User: The site on Gp11 combines exposed tyrosine, proline and valine side chains with acidic ones, so a binder has to cover a greasy surface without stranding charges away from water. How does this 64-residue minibinder meet it?

Target sequence: MTEADLYPHLAHLAGGQVYPYVAPLLDGRPSVALPWVVFSLISSVSADVMGGQAESSVSVQIDVYAGTVTQARQIRQDAREAIMLLAPGSVSEMQDYIPENRCYRATLEFQVTV

Starting design: SRNLSPSQRREIKRLKKNLKKSQKALRRLQASEDKDSPAYKKLERIYKMAIRGLKERLREIRNQ

Backbone model:
Amino acid sequence: MTEADLYPHLAHLAGGQVYPYVAPLLDGRPSVALPWVVFSLISSVSADVMGGQAESSVSVQIDVYAGTVTQARQIRQDAREAIMLLAPGSVSEMQDYIPENRCYRATLEFQVTV
Amino acid sequence: SRNLSPSQRREIKRLKKNLKKSQKALRRLQASEDKDSPAYKKLERIYKMAIRGLKERLREIRNQ
Repeated sequence: MTEADLYPHLAHLAGGQVYPYVAPLLDGRPSVALPWVVFSLISSVSADVMGGQAESSVSVQIDVYAGTVTQARQIRQDAREAIMLLAPGSVSEMQDYIPENRCYRATLEFQVTV
Repeated sequence: SRNLSPSQRREIKRLKKNLKKSQKALRRLQASEDKDSPAYKKLERIYKMAIRGLKERLREIRNQ
């Protein structure tokens, strides 16, 4: 699974402000208004190949940035629903406040076996 | 000035990590055969903008 496989599932979130790895920057700061979504392919782990068969697991992290924790959590829930077709495993969620950006973050992390 | 604060060093490390990941993702995208799809065009533009912005931010920190 690649970024191009994941992006179409998420592209509608946050009014279309969905970016791999980093939001657009201007003068070192995010150049888009809240809310926005960043997604990352964190790791890829392949099972040992026995007889030519391989199984891979990819860890995905989706970070939702918003002006309130309620909005951040809602968009994260929309993201969770959008990726259900990928049969995600090991789903976890967290939220925190980012003082440097004066915004809330709601994070969704999951694994996809391909 | 060549004396970077601890916070500036952490920012540089984070920016370099994101730059490497974005460059790798762009190379993977450009190696695909479906260059006319709407998803390809959007992602290519996004990666090119991200790479440019990350490089510019790294230059700004070095020039402070």

Expert: All structures and binding effects here are computed, and only experiments could confirm them. On the binder's helix 1, K21 lies against target Y21, while R28 forms a salt bridge with target E3. Helix 2 runs from target A4 and Y7, across the strand carrying Y19 and P20, to the loop containing V22, P24 and D27.

User: The first trial is A50R. Binder A50, on helix 2, only grazes target V22. What does arginine do there?

Expert: The design ranks far worse, so the starting sequence remains the current lead. The model cannot place the variant reliably. A likely reason is that this position faces a nonpolar patch, where a charged group would lose water without gaining a partner.

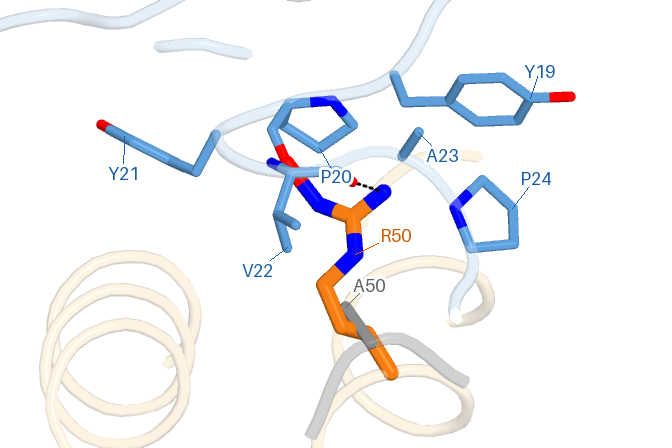
A50R is shown near target P20, V22 and P24, with the old side chain gray, the new one orange and target residues blue. Here and below, any dashes link polar atoms that lie close in one sampled model; only those that persist from model to model count as bonds in the text.

User: Binder I46, on helix 2, rests against target Y7, Y19 and P20. How does I46A fare?

Expert: It is less likely to bind, by the model, and is dropped. No dependable complex emerges, but alanine is presumably too short to cover the rings that isoleucine reaches.

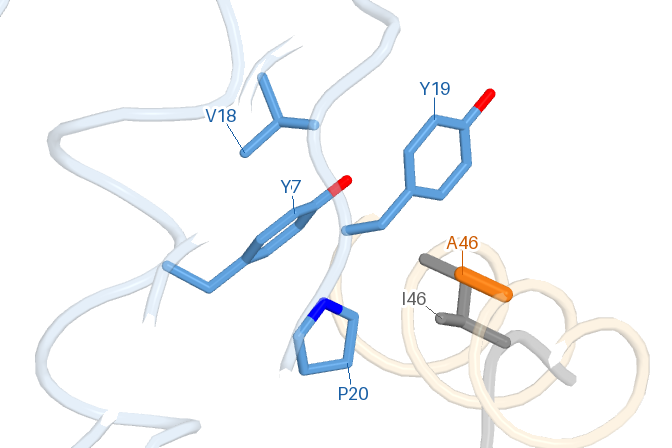
I46A is shown with target Y7, V18, Y19 and P20.

User: Binder E60, late in helix 2, sits near the like charge of target D27. What about E60K?

Expert: That ranks worse, and E60 stays. Opposite charges might be expected to attract, but there is no trustworthy pose in which to look for a salt bridge. The contacts leave this result unexplained.

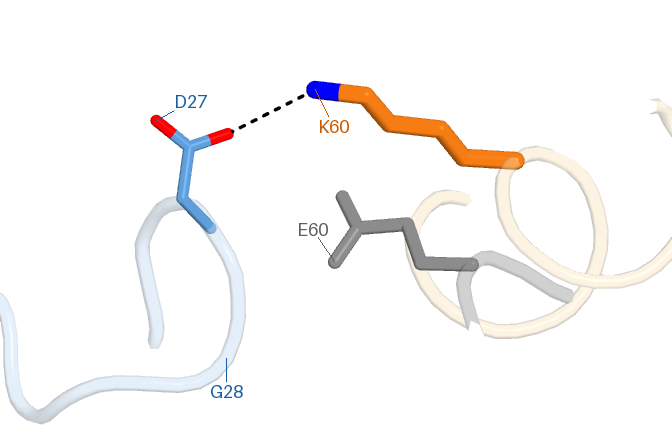
E60K appears beside target D27 and G28.

User: Binder S22 on helix 1 brushes target Y21, and M49 on helix 2 lies on target P24. What happens with S22W and M49I together?

Expert: The pair ranks far worse and is discarded. Its placement is uncertain. Tryptophan may crowd the interface, or branched isoleucine may fit the proline less well than flexible methionine, but this trial cannot separate them.

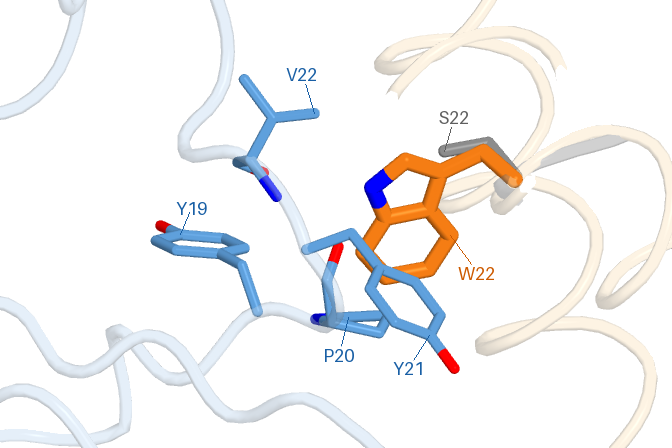
S22W is overlaid on the earlier design's pose, near target Y19, P20, Y21 and V22.

User: Binder L43, on helix 2, contacts target A4 and Y7. How does L43V compare?

Expert: By the model, it is far less likely to bind, so leucine stays. No clear binding arrangement is predicted. Valine has a shorter reach and is less favorable in helices, and either could matter here.

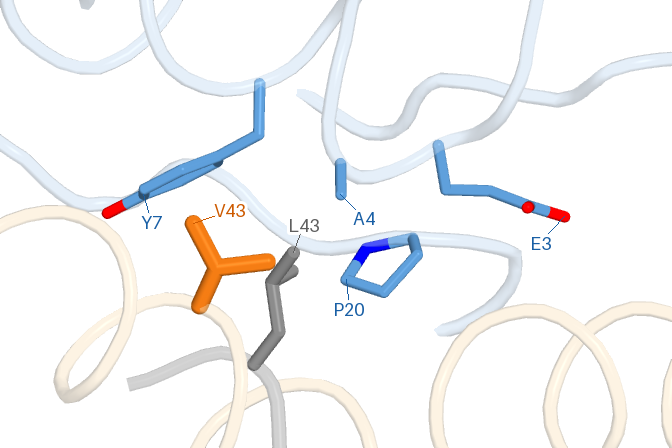
L43V is shown among target E3, A4, Y7 and P20.

User: Binder A25 on helix 1 touches target E3, while G53 on helix 2 skims target L25. What comes of A25G with G53L?

Expert: The combination ranks worse and is not kept. With no reliable pose, and with one side chain removed as another is added, the loss cannot be assigned from this trial alone.

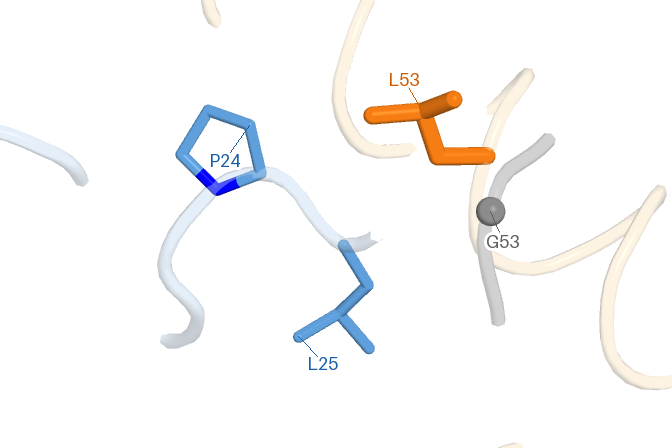
G53L is shown near target P24 and L25.

User: And G53L alone, replacing that glycine beside target L25?

Expert: It ranks far worse than the current lead, which is still the starting design. Again the complex is poorly defined. Leucine may disturb the way this particular interface settles, and the milder loss in the paired trial suggests that A25G offsets some of the damage.

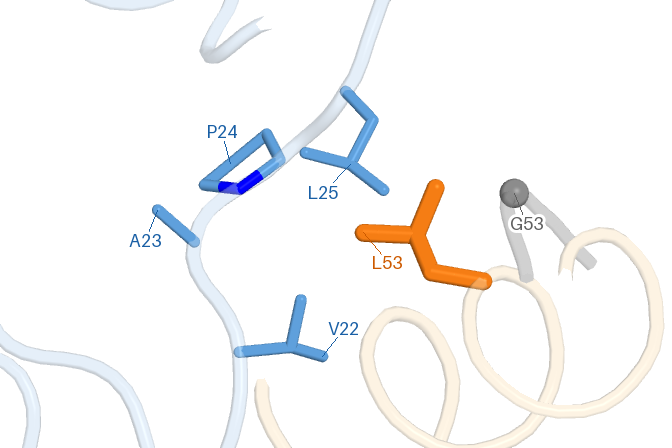
G53L appears with target V22, A23, P24 and L25.

User: Back at binder A50, with its light touch on target V22, what does A50L do?

Expert: It ranks far better and becomes the current lead. L50 nestles against target P20, V22 and P24. The binder also shifts, bringing its Y40 onto target A4 and its M49 onto target Y19. Leucine probably fills a hydrophobic space that alanine leaves open, without the charge that arginine brings.

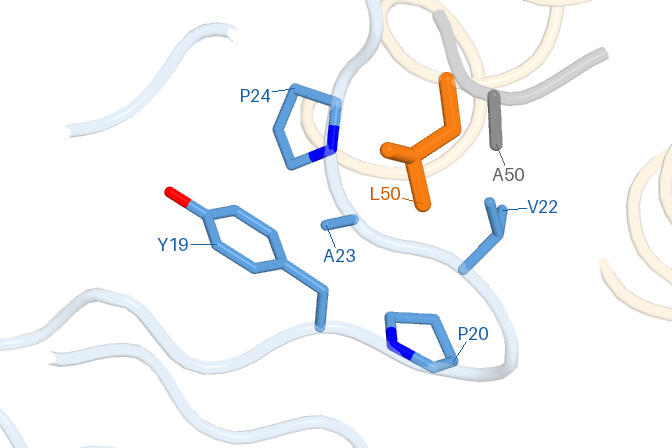
A50L is shown with target Y19, P20, V22, A23 and P24.

User: Binder K42, on helix 2, lies along target Y7. How does K42W turn out?

Expert: The variant is far less likely to bind, by the model, and K42 is retained. There is no convincing pose to inspect. Lysine's slender chain can lie across a ring with its charge in water, whereas a rigid indole may not fit.

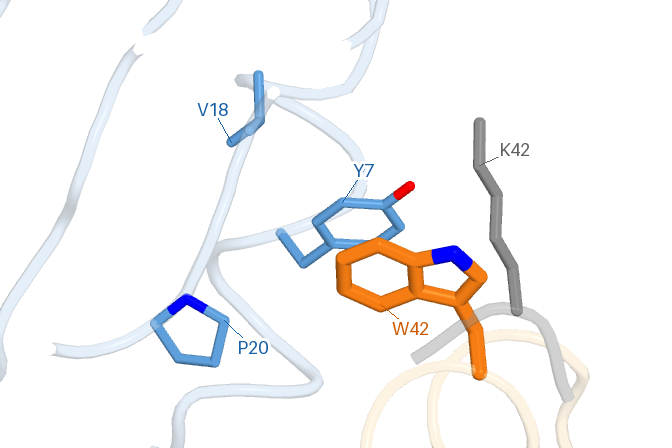
K42W is shown near target Y7, V18 and P20.

User: Binder A39, on helix 2, makes only glancing contact with target Y7 and P8. What about A39D?

Expert: This ranks better and joins A50L in the current lead. D39 rests on target P8, although binder Y40 loses contact with target A4. The closer fit may help, and aspartate often stabilizes the beginning of a helix, so part of the gain could arise within the binder.

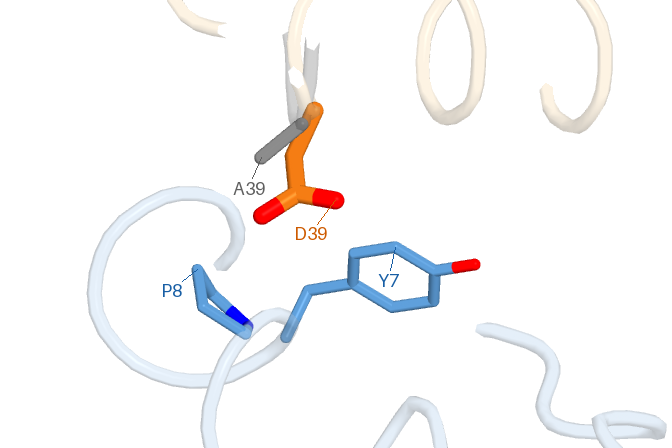
A39D appears beside target Y7 and P8.

User: Binder K21, on helix 1, leans on target Y21. What is the effect of K21R?

Expert: The ranking is about the same, so lysine stays. Arginine meets the same tyrosine, suggesting that either long side chain can supply the contact.

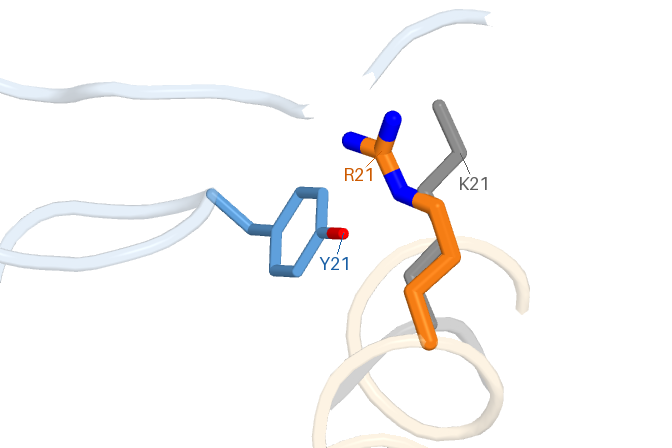
K21R is shown against target Y21.

User: Binder E60 still sits close to negatively charged target D27. How does E60Q do?

Expert: It is more likely to bind, by the model, and is carried forward. Q60 forms a hydrogen bond with target D27. The neutral amide plausibly removes repulsion while keeping glutamate's reach. Since lysine ranks worse here, albeit in the starting design, simply removing the negative charge seems insufficient.

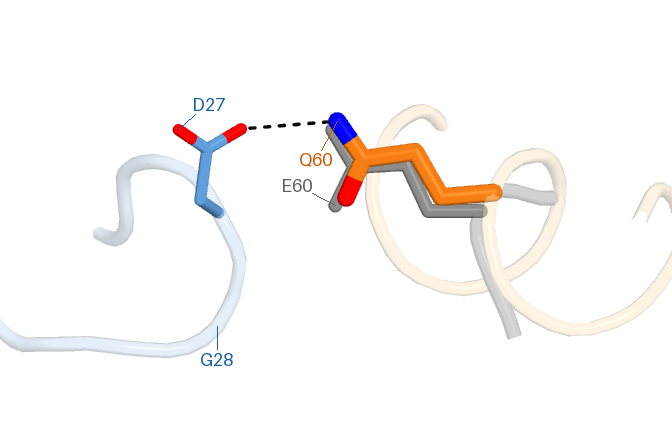
E60Q is shown with target D27 and G28.

User: Binder E56, on helix 2, has no consistent contact with the target. What does E56A do?

Expert: It ranks roughly level with the current lead and is not adopted. Alanine finds no lasting partner either, so this position probably contributes little to the interface.

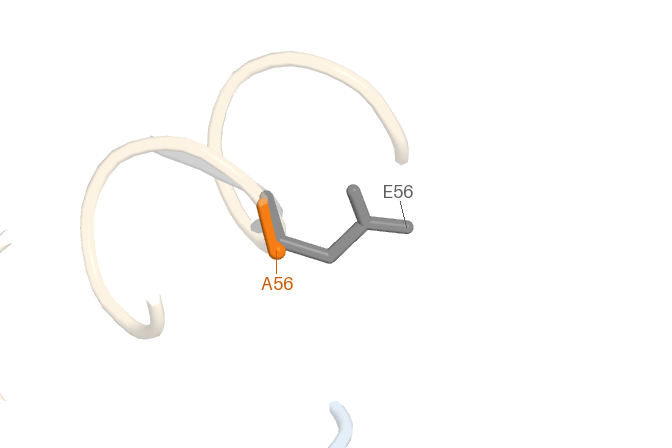
E56A is shown with no target residue near enough to draw.

User: Binder L43 now touches target A4, Y7 and P20. What happens with L43K?

Expert: The design ranks worse, and leucine is kept. The binder takes a different pose, in which K43 has no persistent target contact. Taken with L43V, this suggests that the position needs both nonpolar character and leucine's shape.

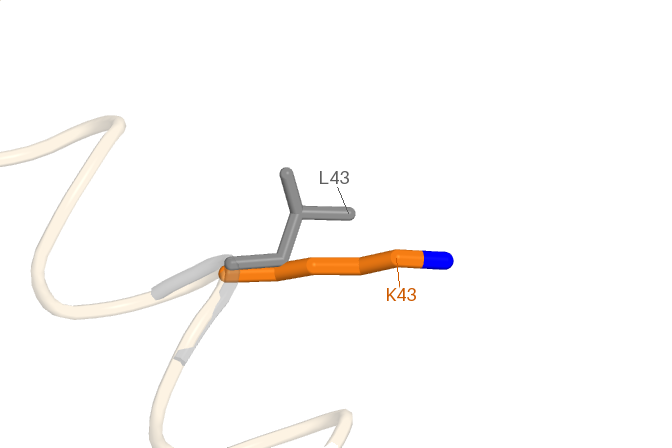
L43K is shown with the old binder overlaid on the new pose and no target residue near enough to draw.

User: Binder A25 sits against target E3. How does A25N fare?

Expert: It is far less likely to bind, by the model, so the current lead stands. The binder sits differently, and N25 makes no sustained contact with the target. There may be too little room for a larger polar group where helix 1 approaches target E3.

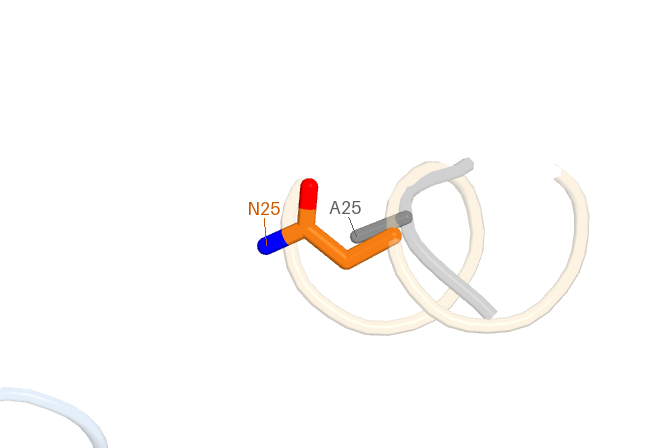
A25N is shown with the old binder placed on the new pose and no target residue within drawing range.

User: What about A25G with Y47F? Binder A25 touches target E3, and Y47, on helix 2, touches target P20.

Expert: Together they rank better, and both enter the current lead. G25 hardly reaches target E3, while F47 contacts target E3, P20 and Y21. Binder L43 trades target A4 for E3, and binder M49 leaves target Y19. Removing a methyl and a hydroxyl may let the surfaces settle closer, but neither mutation is tested alone, so the credit belongs to the pair.

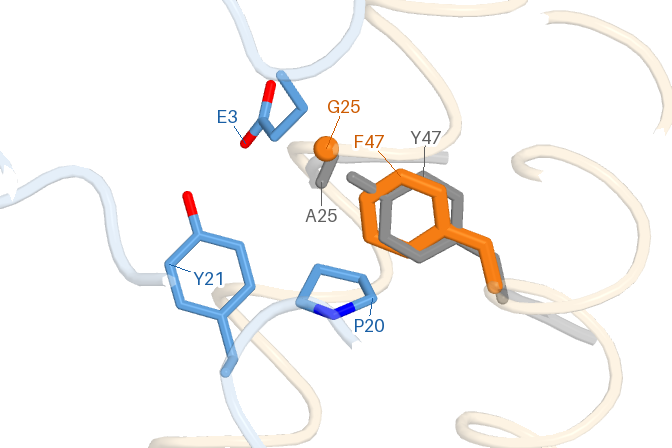
Y47F and A25G are shown with target E3, P20 and Y21.

User: Binder K21 still lies on target Y21, and G53 now has no regular target contact. What do K21H and G53L do together?

Expert: The variant is about as likely to bind, by the model, and neither mutation is kept. H21 maintains the contact with target Y21 and L53 reaches target P24, but binder Q60 loses its hydrogen bond to target D27. Gains and losses may cancel. The effect of leucine at binder position 53 apparently depends on the surrounding sequence.

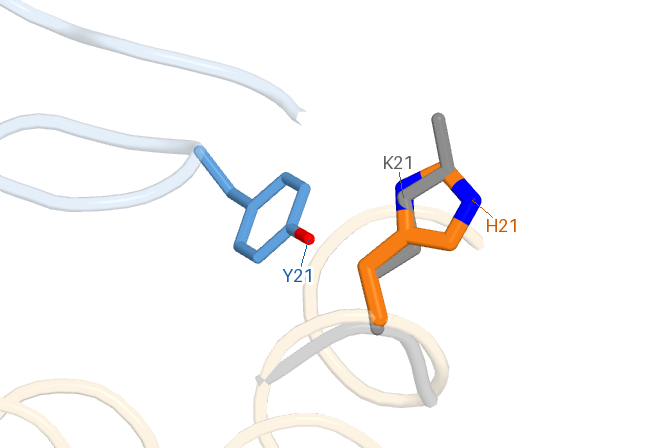
K21H appears beside target Y21.

User: Which design ranks best overall?

Expert: The one carrying A25G, A39D, Y47F, A50L and E60Q. It ranks far better than the start, and its interface is predicted with confidence.

Final design: SRNLSPSQRREIKRLKKNLKKSQKGLRRLQASEDKDSPDYKKLERIFKMLIRGLKERLRQIRNQ

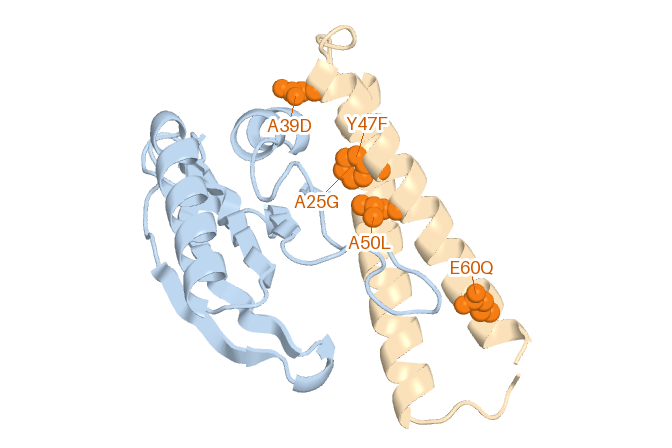
The whole final complex is shown with the target pale blue, the binder pale orange and side chains that differ from the start as orange spheres.

User: What does this target want from a binder?

Expert: The predictions favor a hydrophobic face on helix 2, centered on target P20. Binder L43 and I46 cover that proline and target Y7, F47 extends to target E3 and Y21, and L50 spans target P20, V22 and P24. Leucine at binder position 50 gives the largest predicted gain. Binder M49 and L54 continue the face over target P24 and V22, respectively.

Around it, the predictions favor polar residues that fit their neighbors. Binder K21 and K42 lie along target Y21 and Y7, with arginine also tolerated at position 21. Binder R28 pairs with target E3, binder D39 rests on target Y7 and P8, and binder Q60 offers a neutral hydrogen bond donor to target D27. Binder position 25 is best kept small, with glycine favored in combination with F47.

On the binder, the predictions argue against positive charge at positions 43, 50 and 60, shorter side chains at 43 and 46, tryptophan at 42 and asparagine at 25. Added bulk is most clearly favored where a nonpolar side chain can fill the space among the target's prolines and valine.